Pairing an arginine-rich helical hairpin with an acidic target surface

The target is a DUF3775 domain-containing protein from an unclassified Novosphingobium. The binder is a minibinder of 79 residues, mostly two helices joined by a loop. Every structure here is a computed model, and every effect on binding is an estimate drawn from such models; none has been tested at the bench.

Target sequence: MPTLTITPDSAFEILLKARLYDVKVPQSDPDSGSNPSDDNGVDTLEFGAHDDTRHELVSAISDLNDDEQADLVALILVGRGDFTLAQWREAREAANDVGRAQIPDMIVGIPLVSDYLEEGLSLFNESLADYIDRH
Starting binder sequence: VSPLWFALLRAARRRFRRYQRLFDRLSNAFENAGDGNEEYRQRLRRAIRAARRRIRRSRRVIQALWRKIRRRENAREAQ

Predicted starting complex, target first:
Amino acid sequence: MPTLTITPDSAFEILLKARLYDVKVPQSDPDSGSNPSDDNGVDTLEFGAHDDTRHELVSAISDLNDDEQADLVALILVGRGDFTLAQWREAREAANDVGRAQIPDMIVGIPLVSDYLEEGLSLFNESLADYIDRH
Amino acid sequence: VSPLWFALLRAARRRFRRYQRLFDRLSNAFENAGDGNEEYRQRLRRAIRAARRRIRRSRRVIQALWRKIRRRENAREAQ
């Protein structure tokens, strides 16, 4: 089992910011059978806070050091299934290919990134529900 | 109660419904798959397992968010 440099709390903080950013971005792919007028019914406050939410997410990722960013990328890629947990080193090295300055924008641009991050954290026995309960 | 917690609750409920429908679609595809493509059947089983995990996780997140909302409401009403 690899050891995470990023703390679970830091990873879940980023996860929640990503999930809130995702909520404010309209979904055009309807998985639900009754999704009435999302493009019309999006809360005006949510529209007005969209850039602030993205900025907070980018800032939180940018504040991580190189090892923490590599862990964050690896969690996402393992959670997406690009790598297995046994391929942890390779997953972390994918961050090096992007470059530090581009990592926040790359992560923010991954569709469903908060779901992949949640899946990756679950492989380390870390639970979003438990994080919510303790915070 | 803060709009943040309700936004997260809406996101969790949307994920629960999405993964439930995905699980149903994958289960139907698995039942319709013939015995002749073992790779395809294995991919479906992995996807079904993943969908089931995500359904359970979404339910637990919904429950945790409701507990958080109730605790914050109770704390505000204690005066």

In the starting model, both binder helices lie against the target. On helix 1, the binder's L4 and L8 cover the target's L20, with L8 also reaching L16 and R19. Further along, the binder's R15 forms salt bridges with the target's D22 and D115, although the target's R19, of like charge, is close by. On helix 2, the binder's R53, R54 and R57 all pair with the target's E119. Beyond them, V61, A64 and L65 rest on the target's L128, A129 and I132, and R67 pairs with D133. The surface thus offers two things to a binder: acidic side chains and greasy patches. Each variant below is compared with the incumbent, the best design so far, which at first is this starting design.

1. The first variant carries R14K and R54Y, on helices 1 and 2. The two mutations render the binder far less potent at binding the target, by prediction, and the incumbent stays. R14 has only slight contact with the target's D22 and V23, and K14 keeps a little of that with V23. The larger change is at position 54, where a salt bridge with the target's E119 gives way to a glancing touch on D115 and E119. A likely reason is that tyrosine, being uncharged, cannot replace arginine's charge pairing, though the two mutations are not separated.

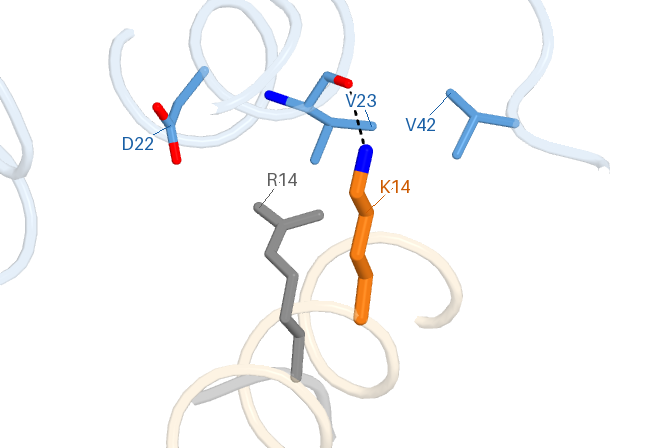
R14K near the target's D22, V23 and V42, with the old side chain in gray, the new one in orange and the target's residues in blue. Throughout, dashed lines are the polar contacts of just the one model drawn; the text goes by what most predictions agree on, which may be fewer bonds.

2. The next variant changes three residues of helix 2: R53K, R57Y and V61K. Owing to this trio, the complex is predicted to weaken greatly, and the incumbent is kept. In the incumbent, R53 and R57 pair with the target's E119, R57 also lies on E118, and V61 covers L128 and A129. The variant gives no reliable model of the bound state, so its new contacts cannot be read. V61K may contribute, since it puts a charge where the target offers a greasy patch, but the result belongs to all three mutations together.

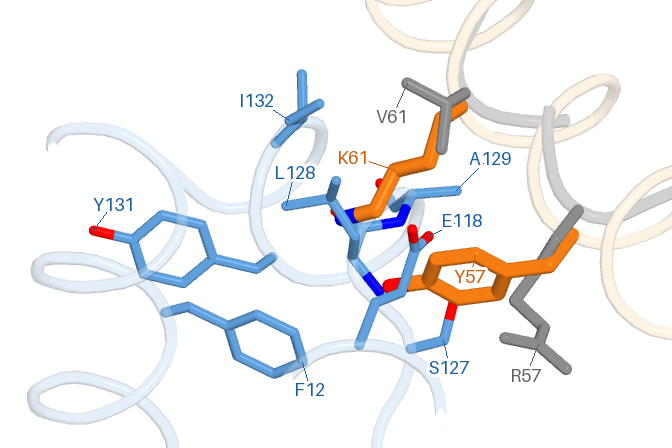
V61K and R57Y, laid onto the earlier design's pose, near the target's F12, E118, S127, L128, A129, Y131 and I132.

3. Three arginines are replaced here: R10Q, R15T and R57A. Under these mutations, the interface with the target is expected to become weaker, and the incumbent stands. Q10 gives up a salt bridge with the target's E46 and settles on V42 instead. T15 loses the salt bridges with D22 and D115 and keeps only faint contact with R19 and D115. A57 no longer pairs with E119 and just reaches E118. The simplest inference is that the acidic target loses several charge partners at once.

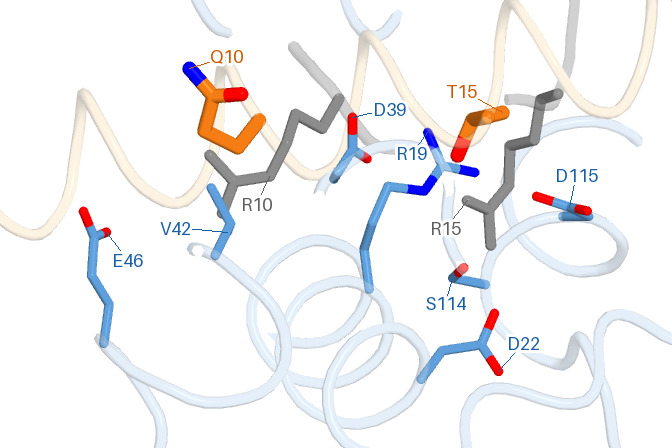
R15T and R10Q near the target's R19, D22, D39, V42, E46, S114 and D115.

4. This variant combines L8M, R15T and R18F, all on helix 1. For the binder carrying them, the association with the target is predicted to be strongly disfavored relative to the incumbent, which is retained. M8 still covers the target's L16 and L20 but leaves R19. F18 gains a real contact with L112, which R18 only grazed. T15 again lacks the salt bridges with D22 and D115. Perhaps the added greasy contact does not make up for the lost charge pairs.

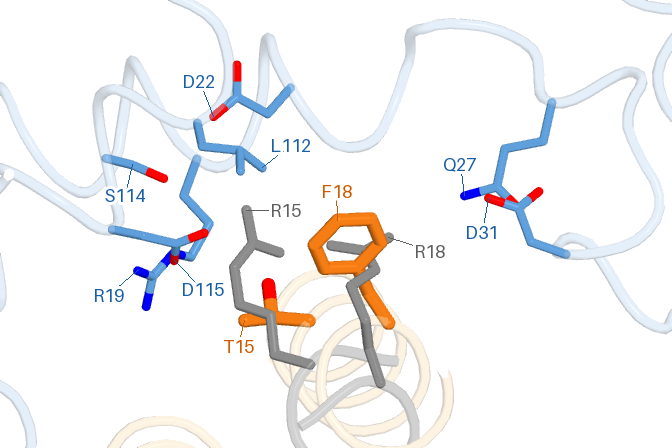
R15T and R18F near the target's R19, D22, Q27, D31, L112, S114 and D115.

5. W5T, on helix 1, comes with G36D, in the loop. The pair renders the binder more potent at binding the target, according to the prediction, so this variant becomes the new incumbent. Neither position has a steady contact with the target before or after. Elsewhere, the binder's R14 gains a salt bridge with the target's D43, R18 settles on S34, and R25 hydrogen-bonds to the backbone of G33, while L4 leaves L20 and R15 loses its salt bridge with D22. The direct contacts of the mutated residues do not explain the gain.

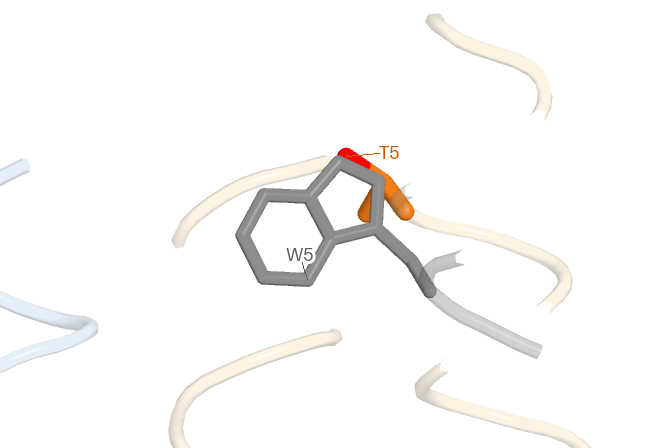
W5T, with no target residue close enough to be drawn.

6. The mutations are R15A, R17Y and R53E. Owing to them, the complex is predicted to weaken, and the incumbent remains. A15 drops the salt bridge with the target's D115, Y17 has no steady contact, just like R17, and E53 loses the pairing with E119. The binder also shifts, and the salt bridges from R10 to E46 and from R14 to D43 disappear. One plausible factor is that E53 brings a negative charge to a part of the target that is already negative.

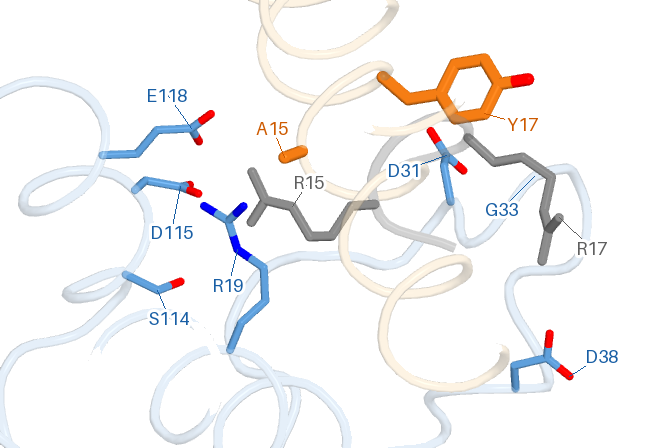
R15A and R17Y near the target's R19, D31, G33, D38, S114, D115 and E118.

7. R15M is joined by R54Y. Under this pair, the interface with the target is predicted to become much weaker, so the incumbent is unchanged. M15 still lies on the target's R19 but cannot form the salt bridge with D115. Y54 moves from D115 to E119. The pose shifts as well, bringing the binder's L4 back onto L20 and A11 onto R19. Those greasy contacts evidently do not rescue the design, perhaps because an uncharged methionine leaves D115 without its partner.

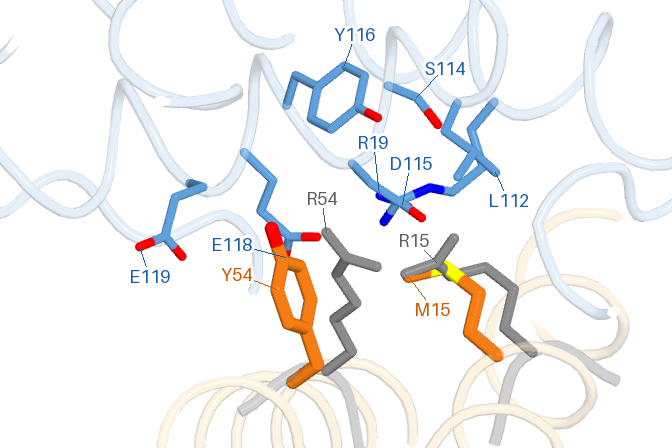
R15M and R54Y near the target's R19, L112, S114, D115, Y116, E118 and E119.

8. Here R15M appears with R54H and R57W. For the binder carrying all three, the association with the target is predicted to be heavily disfavored relative to the incumbent, which holds its place. In the incumbent, R15 pairs with the target's D115, R54 lies on D115, and R57 combines a salt bridge to E119 with a hydrogen bond to S122. The variant has no trustworthy bound model, so the new side chains cannot be placed. Losing arginine's charge at R15 and R57 is a reasonable suspect, but no single mutation can be blamed.

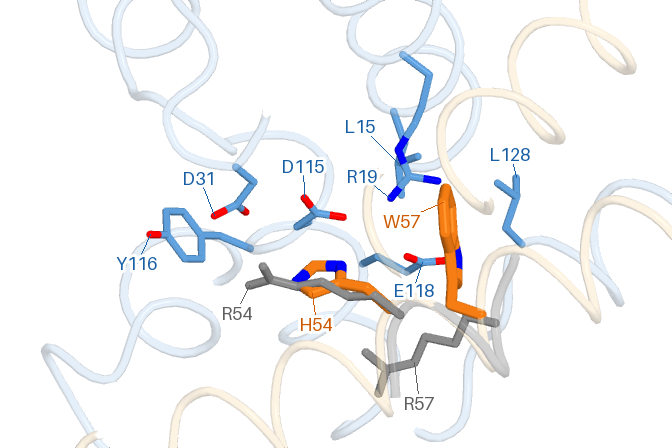
R57W and R54H, laid onto the earlier design's pose, near the target's L15, R19, D31, D115, Y116, E118 and L128.

9. Y19H and R53S change one residue on each helix. Together they render the binder neither more nor less potent at binding the target, as far as the prediction can tell, and the incumbent stays. H19 keeps only slight contact with the target's D115, where Y19 had a hydrogen bond, and S53 loses the salt bridge with E119. In the shifted pose, however, the binder's R54 pairs with E119 and R18 with D22. These new charge pairs may offset the lost ones.

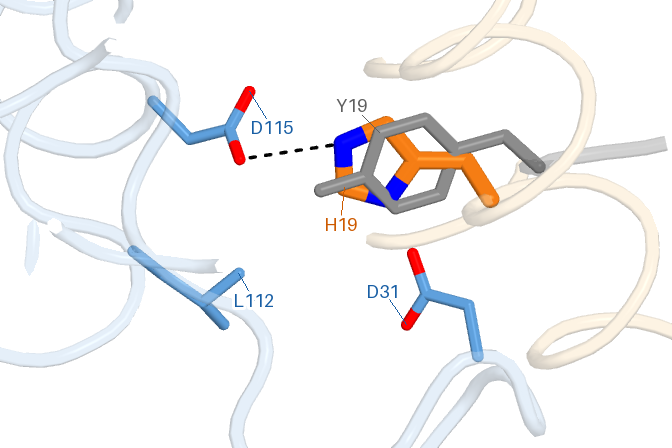
Y19H near the target's D31, L112 and D115.

10. The next three mutations, L8F, R10Y and R17H, all fall on helix 1. Owing to them, the complex is predicted to stay about as it was, and the incumbent is not replaced. F8 covers the target's L16 and L20 just as L8 does. Y10 exchanges the salt bridge with E46 for contact with V23, and position 17 remains without a steady contact. Both leucine and phenylalanine are greasy, which probably explains why the patch accepts either.

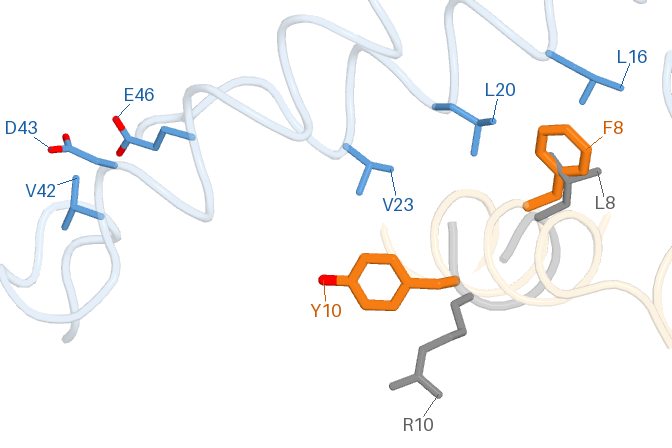
R10Y and L8F near the target's L16, L20, V23, V42, D43 and E46.

11. R14V and R17G are also on helix 1. Under these mutations, the interface with the target is predicted to become neither stronger nor weaker, and the incumbent stands. V14 loses contact with the target's V23 and the salt bridges with D39 and D43, and has no steady contact of its own. Position 17 is without one in both designs. The binder's A11 now rests on V23, which may make up part of the loss.

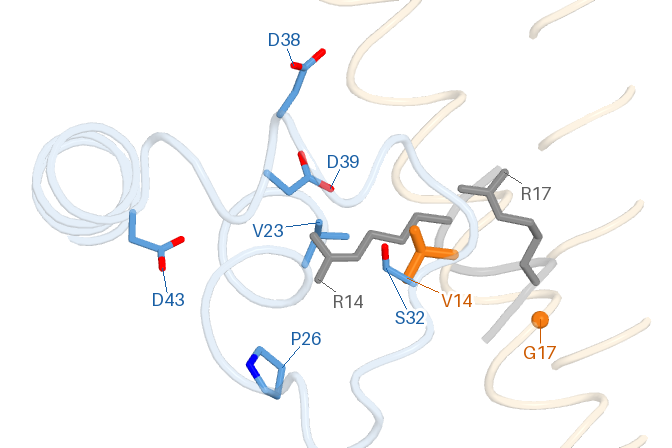
R14V and R17G near the target's V23, P26, S32, D38, D39 and D43.

12. Asparagine enters at three positions: R10N, Y19N and R53N. For the binder carrying them, the association with the target is predicted to be strongly disfavored relative to the incumbent, which is kept. N10 swaps the salt bridge with the target's E46 for a faint touch on D39. N19 loses Y19's contacts with D115, and N53 loses the salt bridge with E119. Asparagine is polar but uncharged, so it cannot replace arginine's salt bridges, a likely part of the loss.

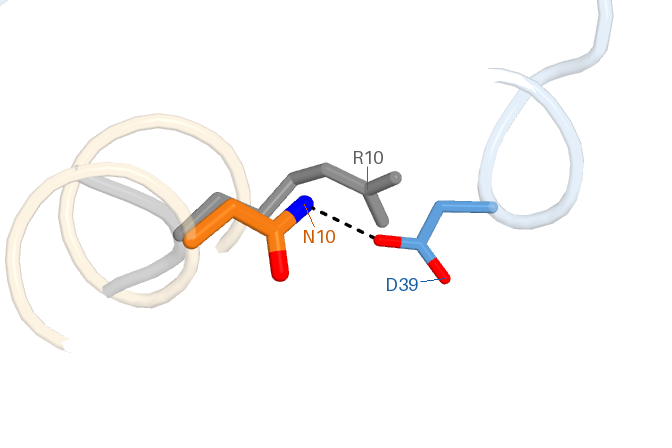
R10N near the target's D39, with the old binder laid onto the new pose.

13. This variant holds R17G, Y19S and R54N. The set renders the binder less potent at binding the target, by prediction, and the incumbent remains. G17 changes no steady contact, while S19 and N54 both leave the target's D115. The binder's L4 and A11 gain contacts with L20 and R19, but R14 loses its salt bridge with D43. Serine and asparagine are smaller than the residues they replace, which may be why neither reaches D115.

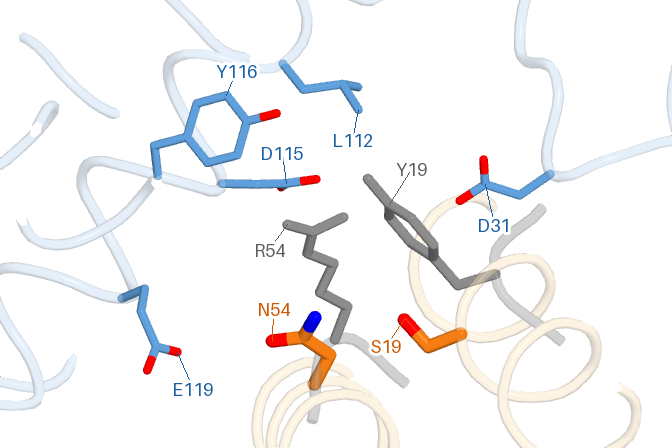
Y19S and R54N near the target's D31, L112, D115, Y116 and E119.

14. Y19K and R25H come next. Owing to this pair, the complex is predicted to stay intact much as before, and the incumbent is retained. K19 replaces the hydrogen bond to the target's D115 with a salt bridge, as its positive charge would allow. H25 loses the hydrogen bond to the backbone of G33. On helix 2, the binder's R54 takes over the pairing with E119 as R53 lets it go.

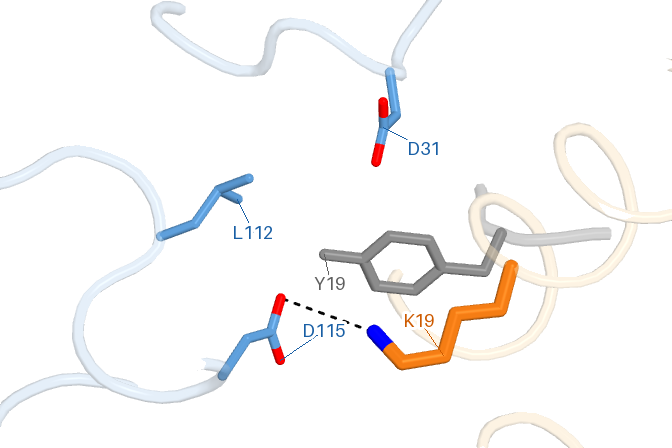
Y19K near the target's D31, L112 and D115.

15. A11L and R14V, on helix 1, are combined with A50M, on helix 2. Under these mutations, the interface with the target is predicted to become stronger, and this variant is the new incumbent. L11 covers the target's R19, V23 and V42, where A11 only grazed V23. V14 gives up salt bridges with D39 and D43 but now rests on D38 and V42. M50 has no steady contact, as before. The larger leucine probably fills the greasy patch better, although the three mutations are not separated.

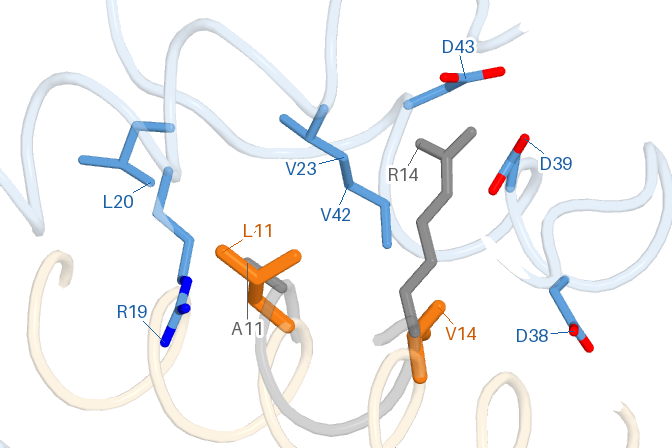
R14V and A11L near the target's R19, L20, V23, D38, D39, V42 and D43.

16. The mutations are R10P and L22F, both on helix 1. For the binder carrying them, the association with the target is predicted to be disfavored relative to the incumbent, which stays. P10 loses R10's hydrogen bond to the backbone of the target's G41 and its contact there. F22 moves from D31 to G33. Elsewhere, R54 and R71 lose their salt bridges with D115 and D133. Proline fits poorly inside a helix, which may add to the harm.

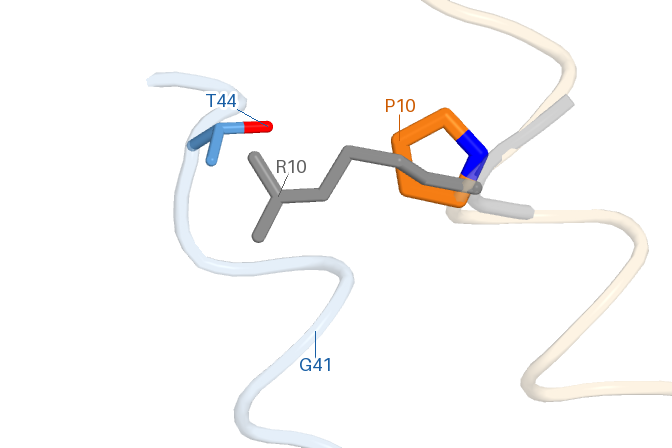
R10P near the target's G41 and T44.

The best design overall is therefore the variant with A11L, R14V and A50M, built on W5T and G36D. It is predicted to bind better than the starting design.

Final binder sequence: VSPLTFALLRLARVRFRRYQRLFDRLSNAFENAGDDNEEYRQRLRRAIRMARRRIRRSRRVIQALWRKIRRRENAREAQ

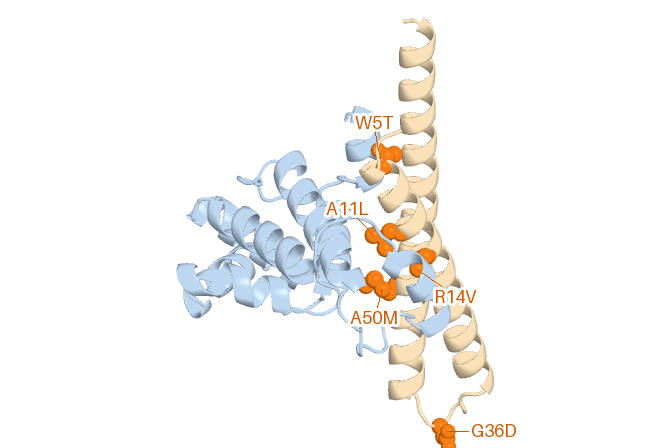
The whole final complex, with the target in pale blue, the binder in pale orange and the side chains that differ from the start as orange spheres.

What this target wants, as far as the predictions go, is a binder with positive charge facing its acids and greasy side chains facing its patches. On helix 1, position 8 favors a large greasy residue over the target's L16 and L20: leucine serves, and phenylalanine appears in a variant that holds level. Leucine at position 11 and valine at 14 suit V23 and V42 in the final model, though their gain was seen only together with A50M. Position 15 favors arginine, to pair with D115; threonine, alanine and methionine appear only in variants that lose, always alongside other mutations.

On helix 2, the predictions favor arginine at 54 and 57, facing D115, E118 and E119, since every variant that replaces either one fares worse. Position 53 is less clear: serine is tolerated beside Y19H, yet lysine, glutamate and asparagine all sit in losing combinations. Position 19 accepts histidine or lysine in level variants, while asparagine and serine occur in losing ones. Position 10 accepts tyrosine in one level variant, but glutamine, asparagine and proline come with losses.

Further along helix 2, V61, A64 and L65 meet L128, A129 and I132, and R67 and R71 pair with D133. Of these, only V61 was varied, so keeping the others rests on their modelled contacts alone. The things to avoid are stripping several arginines at once, placing negative charge near E119, and, more tentatively, putting a charge over the greasy patch at L128.